# Side-chain chemistry of a minibinder against an archaeal DUF1801 protein

The site on this archaeal DUF1801 domain-containing protein posed a mixed chemical problem. Its strands exposed aromatic and methionine side chains beside polar ones, while nearby loops and helices carried arginine and lysine. A binder had to cover nonpolar surface while accommodating hydrogen-bonding groups and positive charge.

Target sequence: MLRRLRRTIQAAAPDAEEVLSYGMPAFRQRRILVYFAAFKDHCSLFVGSAGVRRQFSAELGPFMTGKGTARFTPDRPLPARLVTRIVKARVAEIAVRRAT

Starting sequence of the 93-residue binder: SRRRELVLERLAAALEAAIASGRRPSPDDAREGHEALAETVRREDIDESADDLADLFFERNPRIARRVRAFYPNPEPFMEFKDRLADIIREAQ

Predicted structure:
């Protein structure tokens, strides 16, 4: 599960770096893009940006278990296209703030 | 920036009282300084997003982060804590 997620994020944000933030794996490109975690029976993607969550709320809804937590499993994965779009939207959000 | 640091200082002060008492910290502890935080955010014209400030808060306050992680060791509740901090900051904006 996480190997495919990492590949998808890296392809969507080739300049991003995988880091640990307080023991939490994350990808950062100037600022945090997403956090993620693996558990015994699922994985979670943490989409912290309220703007990005709002933009993709319909597509994220089936996976959401809290305000910013999307849970997925091998039997019901997060679509790679959705992950790509989320990461690219977050990169664009960060880029807009840098330019101003 | 100086504006960002002031917001982070106010947030840290609000949470420090809970930590000093030894009780479980809650994002709602940050609300006890809410009016002062809201006034600071408005007065300083903060241009950082609430989500970014919440991320930066734990980076800048490792002692607080460790205490919160001690009470919220599971990543999902810890991230919910951070998201609620972002909500409190957003309410002040």
């Amino acid at each position: 599960m996480l190997r495919r997620l990492r590949r998808t994020i890296q392809a969507a944000a080739p300049d991003a770096e995988e880091v640990l933030s307080y023991g939490m794996p994350a990808f950062r490109q100037r600022r945090i893009l997403v956090y993620f975690a693996a558990f015994k029976d699922h994985c979670s993607l943490f989409v912290g940006s309220a703007g990005v969550r709002r933009q993709f709320s319909a597509e994220l809804g089936p996976f959401m278990t809290g305000k910013g937590t999307a849970r997925f499993t091998p039997d019901r994965p997060l679509p790679a296209r959705l992950v790509t779009r989320i990461v690219k939207a977050r990169v664009a959000e960060i880029a807009v703030r840098r330019a101003t | 920036s100086r504006r960002r640091e002031l917001v982070l200082e106010r947030l840290a002060a609000a949470l420090e009282a809970a930590i000093a008492s030894g009780r479980r910290p809650s994002p709602d502890d940050a609300r006890e300084g809410h009016e002062a935080l809201a006034e600071t955010v408005r007065r300083e014209d903060i241009d950082e997003s609430a989500d970014d400030l919440a991320d930066l808060f734990f980076e800048r306050n490792p002692r607080i982060a460790r205490r919160v992680r001690a009470f919220y060791p599971n990543p999902e509740p810890f991230m919910e804590f951070k998201d609620r901090l972002a909500d409190i900051i957003r309410e002040a904006q």

All structures and binding effects were computed rather than measured. Each step mutated the template, the best binder design up to that point, and was compared with it.

## 1. Position 76

The first mutation was glutamate 76 to leucine, in helix 6. The glutamate had packed against target Phe39, Phe46 and Thr69, hydrogen-bonded to His42 and Ser44, and formed a salt bridge with Arg71. For this variant, predicted affinity declined, and the template was kept. The complex could not be modelled reliably, so the new contacts were uncertain. Leucine cannot replace a carboxylate's polar bonds, which probably explained the decline.

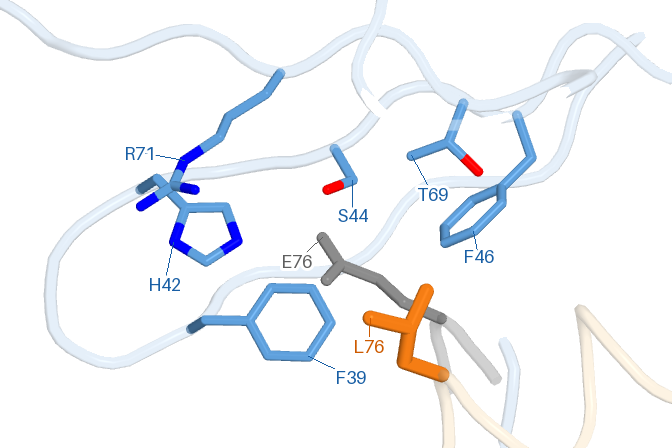
Glutamate 76 to leucine, with the old side chain gray, the new one orange, and target residues including His42, Ser44 and Arg71 blue. The close-ups each come from a single predicted structure, whose polar contacts are dashed; some don't hold up in repeat predictions, and the text doesn't count them.

## 2. Position 83

The mutation aspartate 83 to tryptophan altered a helix 6 residue that had paired with target Arg53. In silico, affinity was on par with the template's, and the mutation was dropped. Tryptophan lay against target Phe46, Gly48, Lys67 and Gly68, and binder Phe78 and Glu80 also gained contacts. The added packing may simply have offset the lost salt bridge.

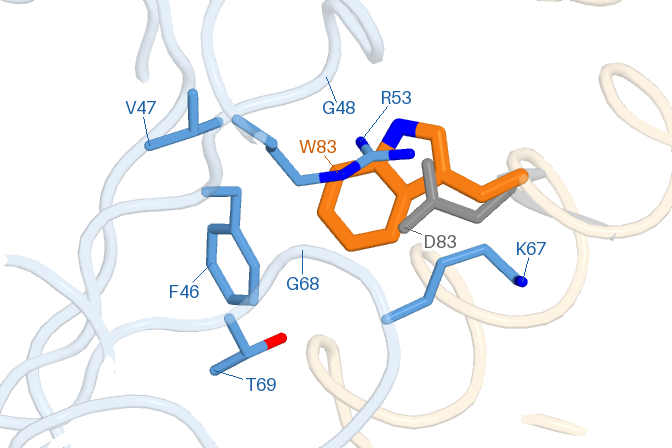
Aspartate 83 to tryptophan, with target Phe46, Arg53, Lys67 and Gly68.

## 3. Positions 74, 79 and 83

This step combined asparagine 74 to histidine, methionine 79 to phenylalanine and aspartate 83 to valine. Asn74, in a loop, had no stable target contact. In helix 6, Met79 had rested on target Met24, Tyr35 and Phe46, and Asp83 had paired with Arg53. Together the mutations boosted predicted binding, and all entered the template.

Phe79 kept the methionine's partners and also reached target Gly48 and Gly68. Val83 packed against target Lys67, while His74 made no persistent contact. Binder Glu80 gained a hydrogen bond to the backbone of target Gly68. A flat ring plausibly suited the surface left open by the glycines, although no mutation could be credited alone.

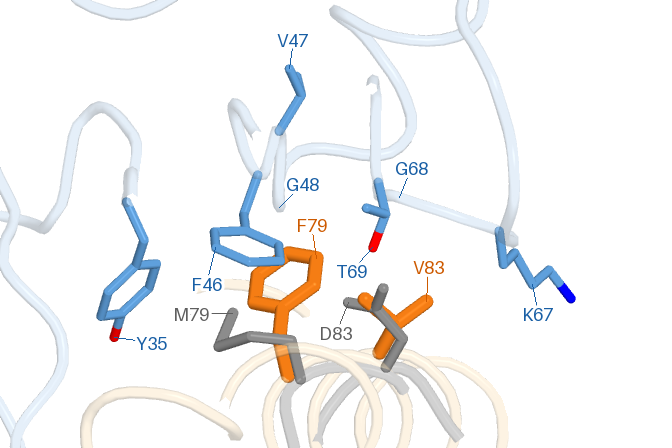
Methionine 79 to phenylalanine and aspartate 83 to valine, with target Tyr35, Phe46, Gly48, Lys67 and Gly68.

## 4. Positions 58 and 79

Phenylalanine 58 to leucine accompanied phenylalanine 79 to methionine. Phe58, in helix 4, had met target Tyr22 through packing and a backbone hydrogen bond, while Phe79 had covered the hydrophobic patch and both glycines. Binding was expected to be weaker than the template's, and neither mutation was kept. Leu58 preserved both interactions, whereas Met79 lost target Gly48 and Gly68. This pointed to the ring at 79, without excluding a cost at 58.

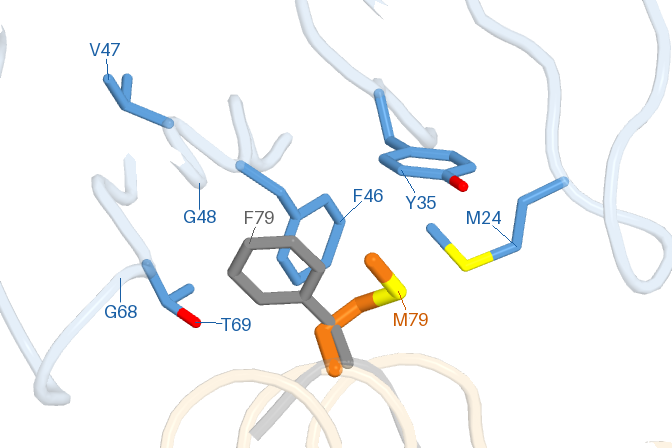
Phenylalanine 79 to methionine, with target Met24, Tyr35, Phe46, Gly48 and Gly68.

## 5. Position 62

The binder was changed by proline 62 to leucine, in helix 5, where proline had only grazed target Tyr22. No net effect on binding was predicted, so the template stood. Leucine did pack against Tyr22, but further covering this loop residue apparently offered little.

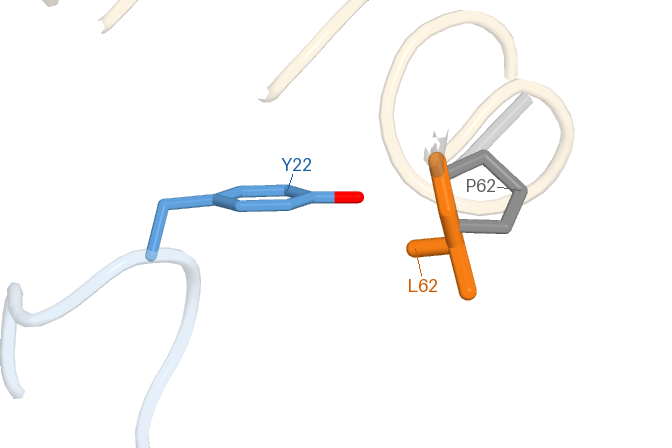
Proline 62 to leucine, with target Tyr22.

## 6. Positions 4 and 41

Arginine 4 to tyrosine, in helix 1, was paired with valine 41 to isoleucine, in helix 3. Arg4 had sat near the like-charged target Arg31, and Val41 had no lasting target contact. With both mutations, the complex was predicted to be far more stable, and this variant became the template.

Neither new residue held a target contact, although the backbone of binder Asp47 gained a hydrogen bond to target Arg97. Relief of repulsion between the arginines was a plausible cause, but the two mutations were never separated.

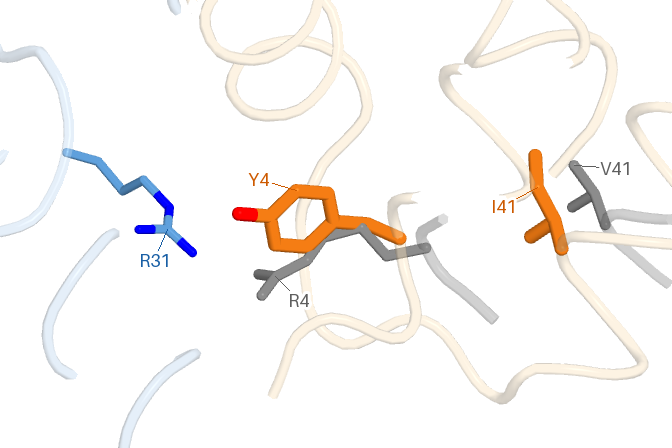
Arginine 4 to tyrosine and valine 41 to isoleucine, with target Arg31.

## 7. Position 6

The mutation leucine 6 to proline affected a helix 1 residue with no stable target contact. Predicted affinity improved, and the proline was carried forward. It made no lasting contact either, so the interface did not explain the gain. Proline usually disturbs helices and might have reshaped the start of this one.

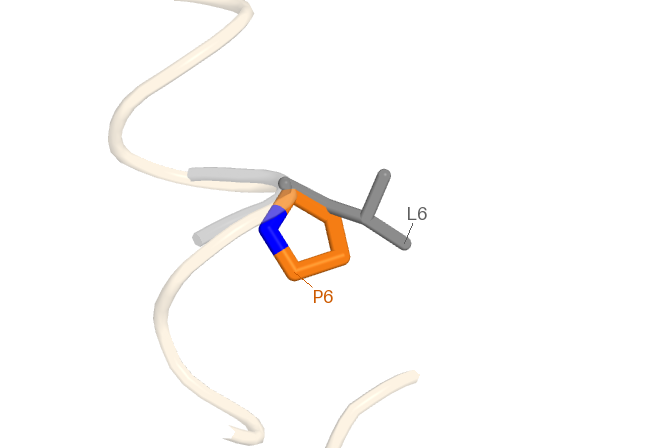
Leucine 6 to proline, with no target residue near enough to draw.

## 8. Position 77

In helix 6, the mutation proline 77 to aspartate replaced a residue that did not engage the target. Computed affinity matched that of the template, which was retained. The aspartate found no partner, and binder Phe78 lost its packing on target Tyr22 at no evident cost.

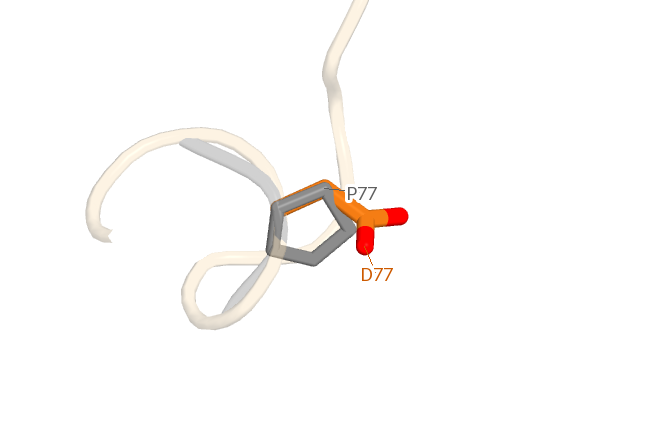
Proline 77 to aspartate, with no target residue in range.

## 9. Positions 33 and 70

Glycine 33 to asparagine, in a loop, was combined with alanine 70 to arginine, in helix 5. Neither original residue had a persistent target contact. The pair did not alter predicted binding and was set aside. Both new side chains likewise stayed off the target.

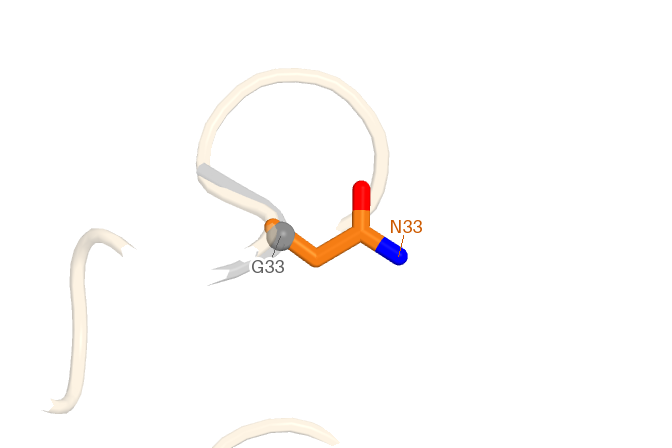
Glycine 33 to asparagine, with no target residue nearby.

## 10. Positions 47 and 76

This step joined aspartate 47 to lysine with glutamate 76 to leucine. The loop backbone at Asp47 had bonded to target Arg97, and Glu76 had engaged His42, Ser44, Arg71 and their neighbours. Binding was expected to be much weaker than the template's, and both mutations were rejected.

Lys47 touched target Thr100 instead of Arg97, Leu76 retained only Thr69, and binder Glu80 lost its bond to target Gly68. As in step 1, losing the carboxylate at 76 was the likely problem, perhaps compounded by a lysine near the target's arginines.

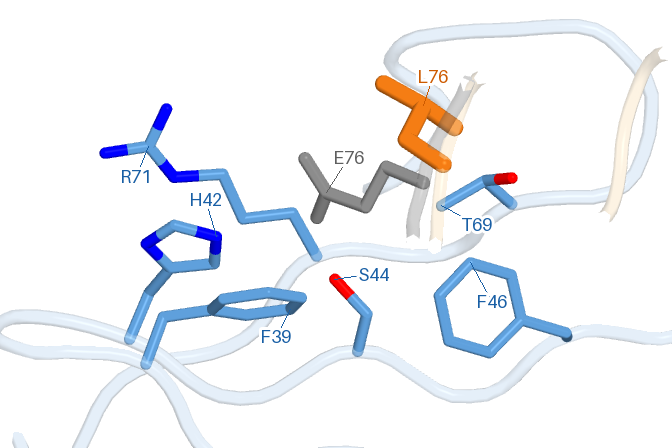
Glutamate 76 to leucine, with target Phe39, His42, Ser44, Thr69 and Arg71.

## 11. Positions 19 and 40

The binder received isoleucine 19 to leucine and threonine 40 to isoleucine, in helices 1 and 3, both outside the interface. The predicted result was no net change in binding, and the template remained. Neither replacement engaged the target, which probably explained the indifference.

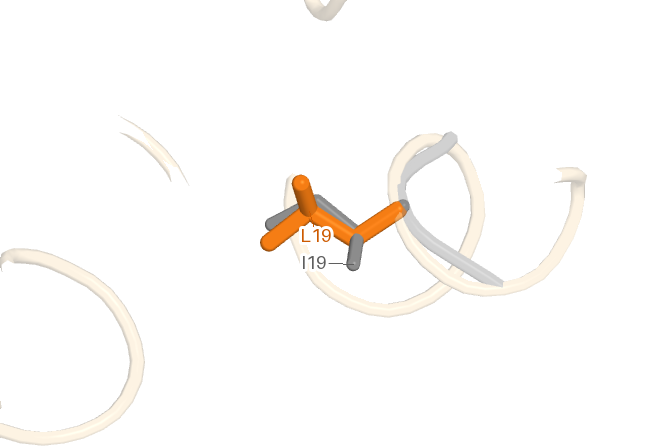
Isoleucine 19 to leucine, with no target residue close enough to show.

## 12. Position 33

Glycine 33 to asparagine was next tested alone, at a loop position without target contacts. The modelled complex was about as stable as before, and glycine was retained. As in step 9, the amide found no partner on the target.

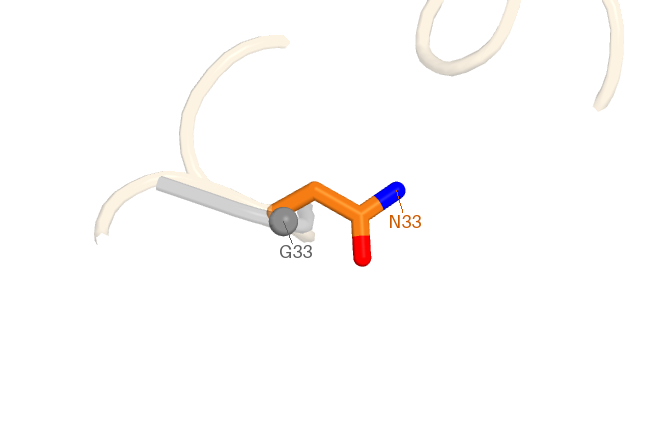
Glycine 33 to asparagine, without neighbouring target residues.

## 13. Positions 47, 49 and 74

Three loop mutations were combined: aspartate 47 to tyrosine, serine 49 to aspartate and histidine 74 to leucine. Asp47 and Ser49 had both contacted target Arg97, and His74 by now rested on target Phe39. Predicted affinity declined sharply, leaving the template unchanged.

Asp49 formed a salt bridge with target Arg97, and binder Asp52 gained bridges to Arg31 and Arg97. However, Tyr47 and Leu74 lost contact with the target, and binder Glu48 lost its bridge to Arg31. These losses apparently outweighed the new ion pairs, although the responsible mutation was not isolated.

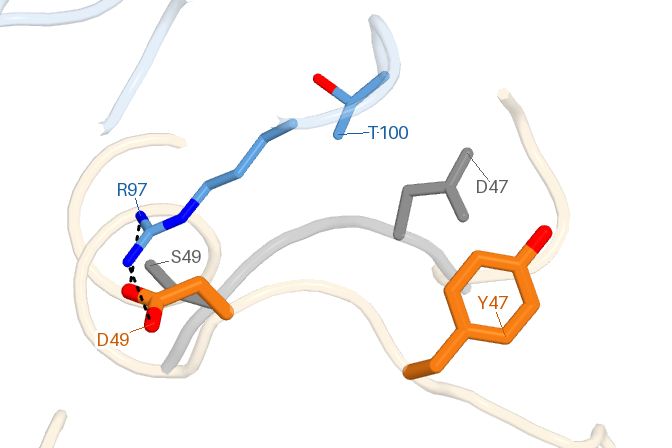
Serine 49 to aspartate and aspartate 47 to tyrosine, with target Arg97 and Thr100.

## 14. Positions 9, 46 and 71

The mutations were glutamate 9 to alanine in helix 1, isoleucine 46 to valine in a loop, and phenylalanine 71 to tyrosine in helix 5. None of the original residues consistently touched the target. In silico, affinity stayed level with the template's, and none was adopted. The replacements also remained outside the interface.

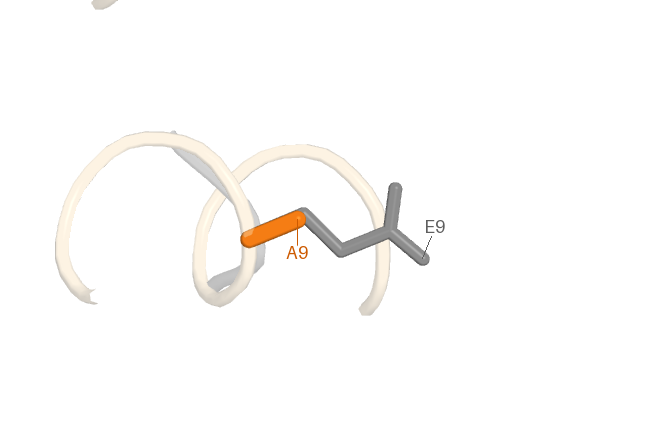
Glutamate 9 to alanine, with no target residue within reach.

## 15. Positions 77 and 84

Proline 77 to aspartate was combined with arginine 84 to aspartate, both in helix 6. Pro77 had no target partner, and Arg84 had only brushed target Lys67. The pair left predicted binding essentially unaltered and was not kept. Asp77 stayed unpaired, while Asp84 formed a salt bridge with Lys67. That lysine already paired with binder Asp87, so another acid may have added little.

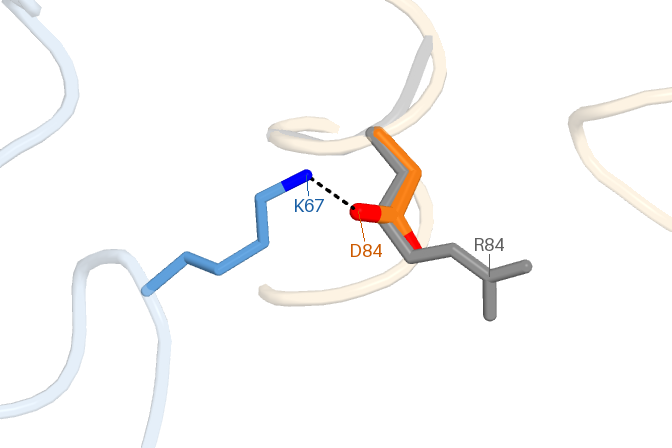
Arginine 84 to aspartate, with target Lys67.

## 16. Positions 78, 79 and 80

Helix 6 received phenylalanine 78 to isoleucine, phenylalanine 79 to arginine and glutamate 80 to tyrosine. Phe78 had packed on target Tyr22 and Met24, and Phe79 on the hydrophobic patch. Glu80 had hydrogen-bonded to the target backbone from Lys67 to Thr69 and to the Thr69 side chain. Binding was expected to be far weaker, and the template was retained.

Ile78 scarcely reached target Met24. Arg79 kept Met24 and Phe46 and bonded to Ser44, but lost Tyr35, Val47 and both glycines. Tyr80 merely packed on Lys67, and binder Glu76 lost target Phe39 and His42. Placing charge on a nonpolar patch and removing hydrogen bonds probably both contributed.

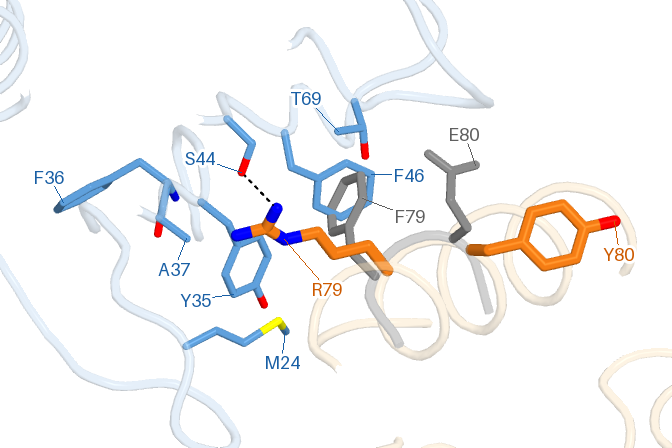
Phenylalanine 79 to arginine and glutamate 80 to tyrosine, with target Met24, Tyr35, Ser44, Phe46 and Thr69.

## 17. Position 70

Alanine 70 to arginine was tested alone, at a helix 5 position with no target contact. No net effect on binding was predicted, and alanine stayed. The arginine did not engage the target, consistent with step 9.

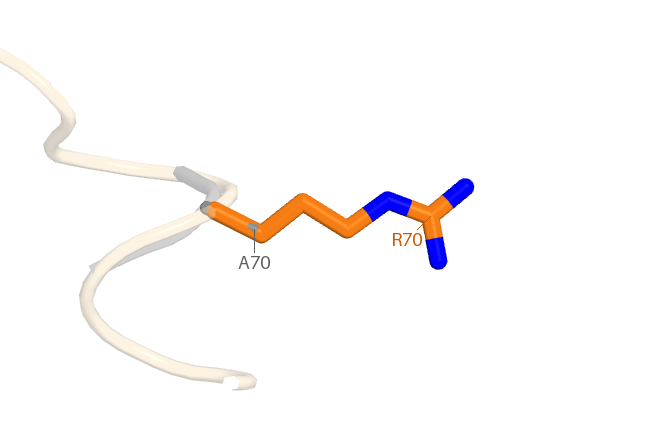
Alanine 70 to arginine, with no target residue in the vicinity.

## Final design and requirements of the site

The best design was the template from step 7, carrying Tyr4, Pro6, Ile41, His74, Phe79 and Val83. It was predicted to bind far better than the starting design, with a confidently modelled interface.

Final sequence: SRRYEPVLERLAAALEAAIASGRRPSPDDAREGHEALAETIRREDIDESADDLADLFFERNPRIARRVRAFYPHPEPFFEFKVRLADIIREAQ

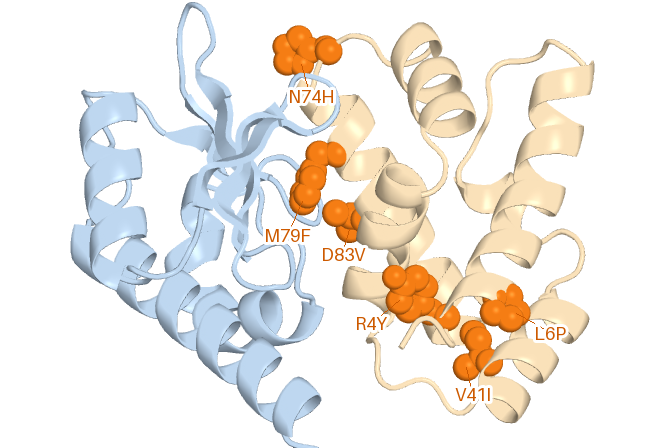
The final complex, with the target pale blue, the binder pale orange and side chains differing from the start as orange spheres.

The predictions favored an interface centred on binder helix 6. Glu76 had the most direct support, supplying a carboxylate to target His42, Ser44 and Arg71. Combined mutations suggested an aromatic ring at 79, over target Met24, Tyr35 and Phe46, flanked by Phe78 and by Glu80 bonding to the target's Lys67–Thr69 segment. Position 83 tolerated nonpolar side chains. The binder's acidic loop and helix 4, including Asp47, Glu48 and Asp52, complemented target Arg31, Arg90 and Arg97.

The predictions argued against leucine at 76 and, less directly, against positive charge at 4 or 79 and against replacing Asp47 or Glu80. Extra packing on target Tyr22 and another acid beside target Lys67 brought no computed benefit. Positions outside the interface were mostly indifferent, with the favored Pro6 an unexplained exception.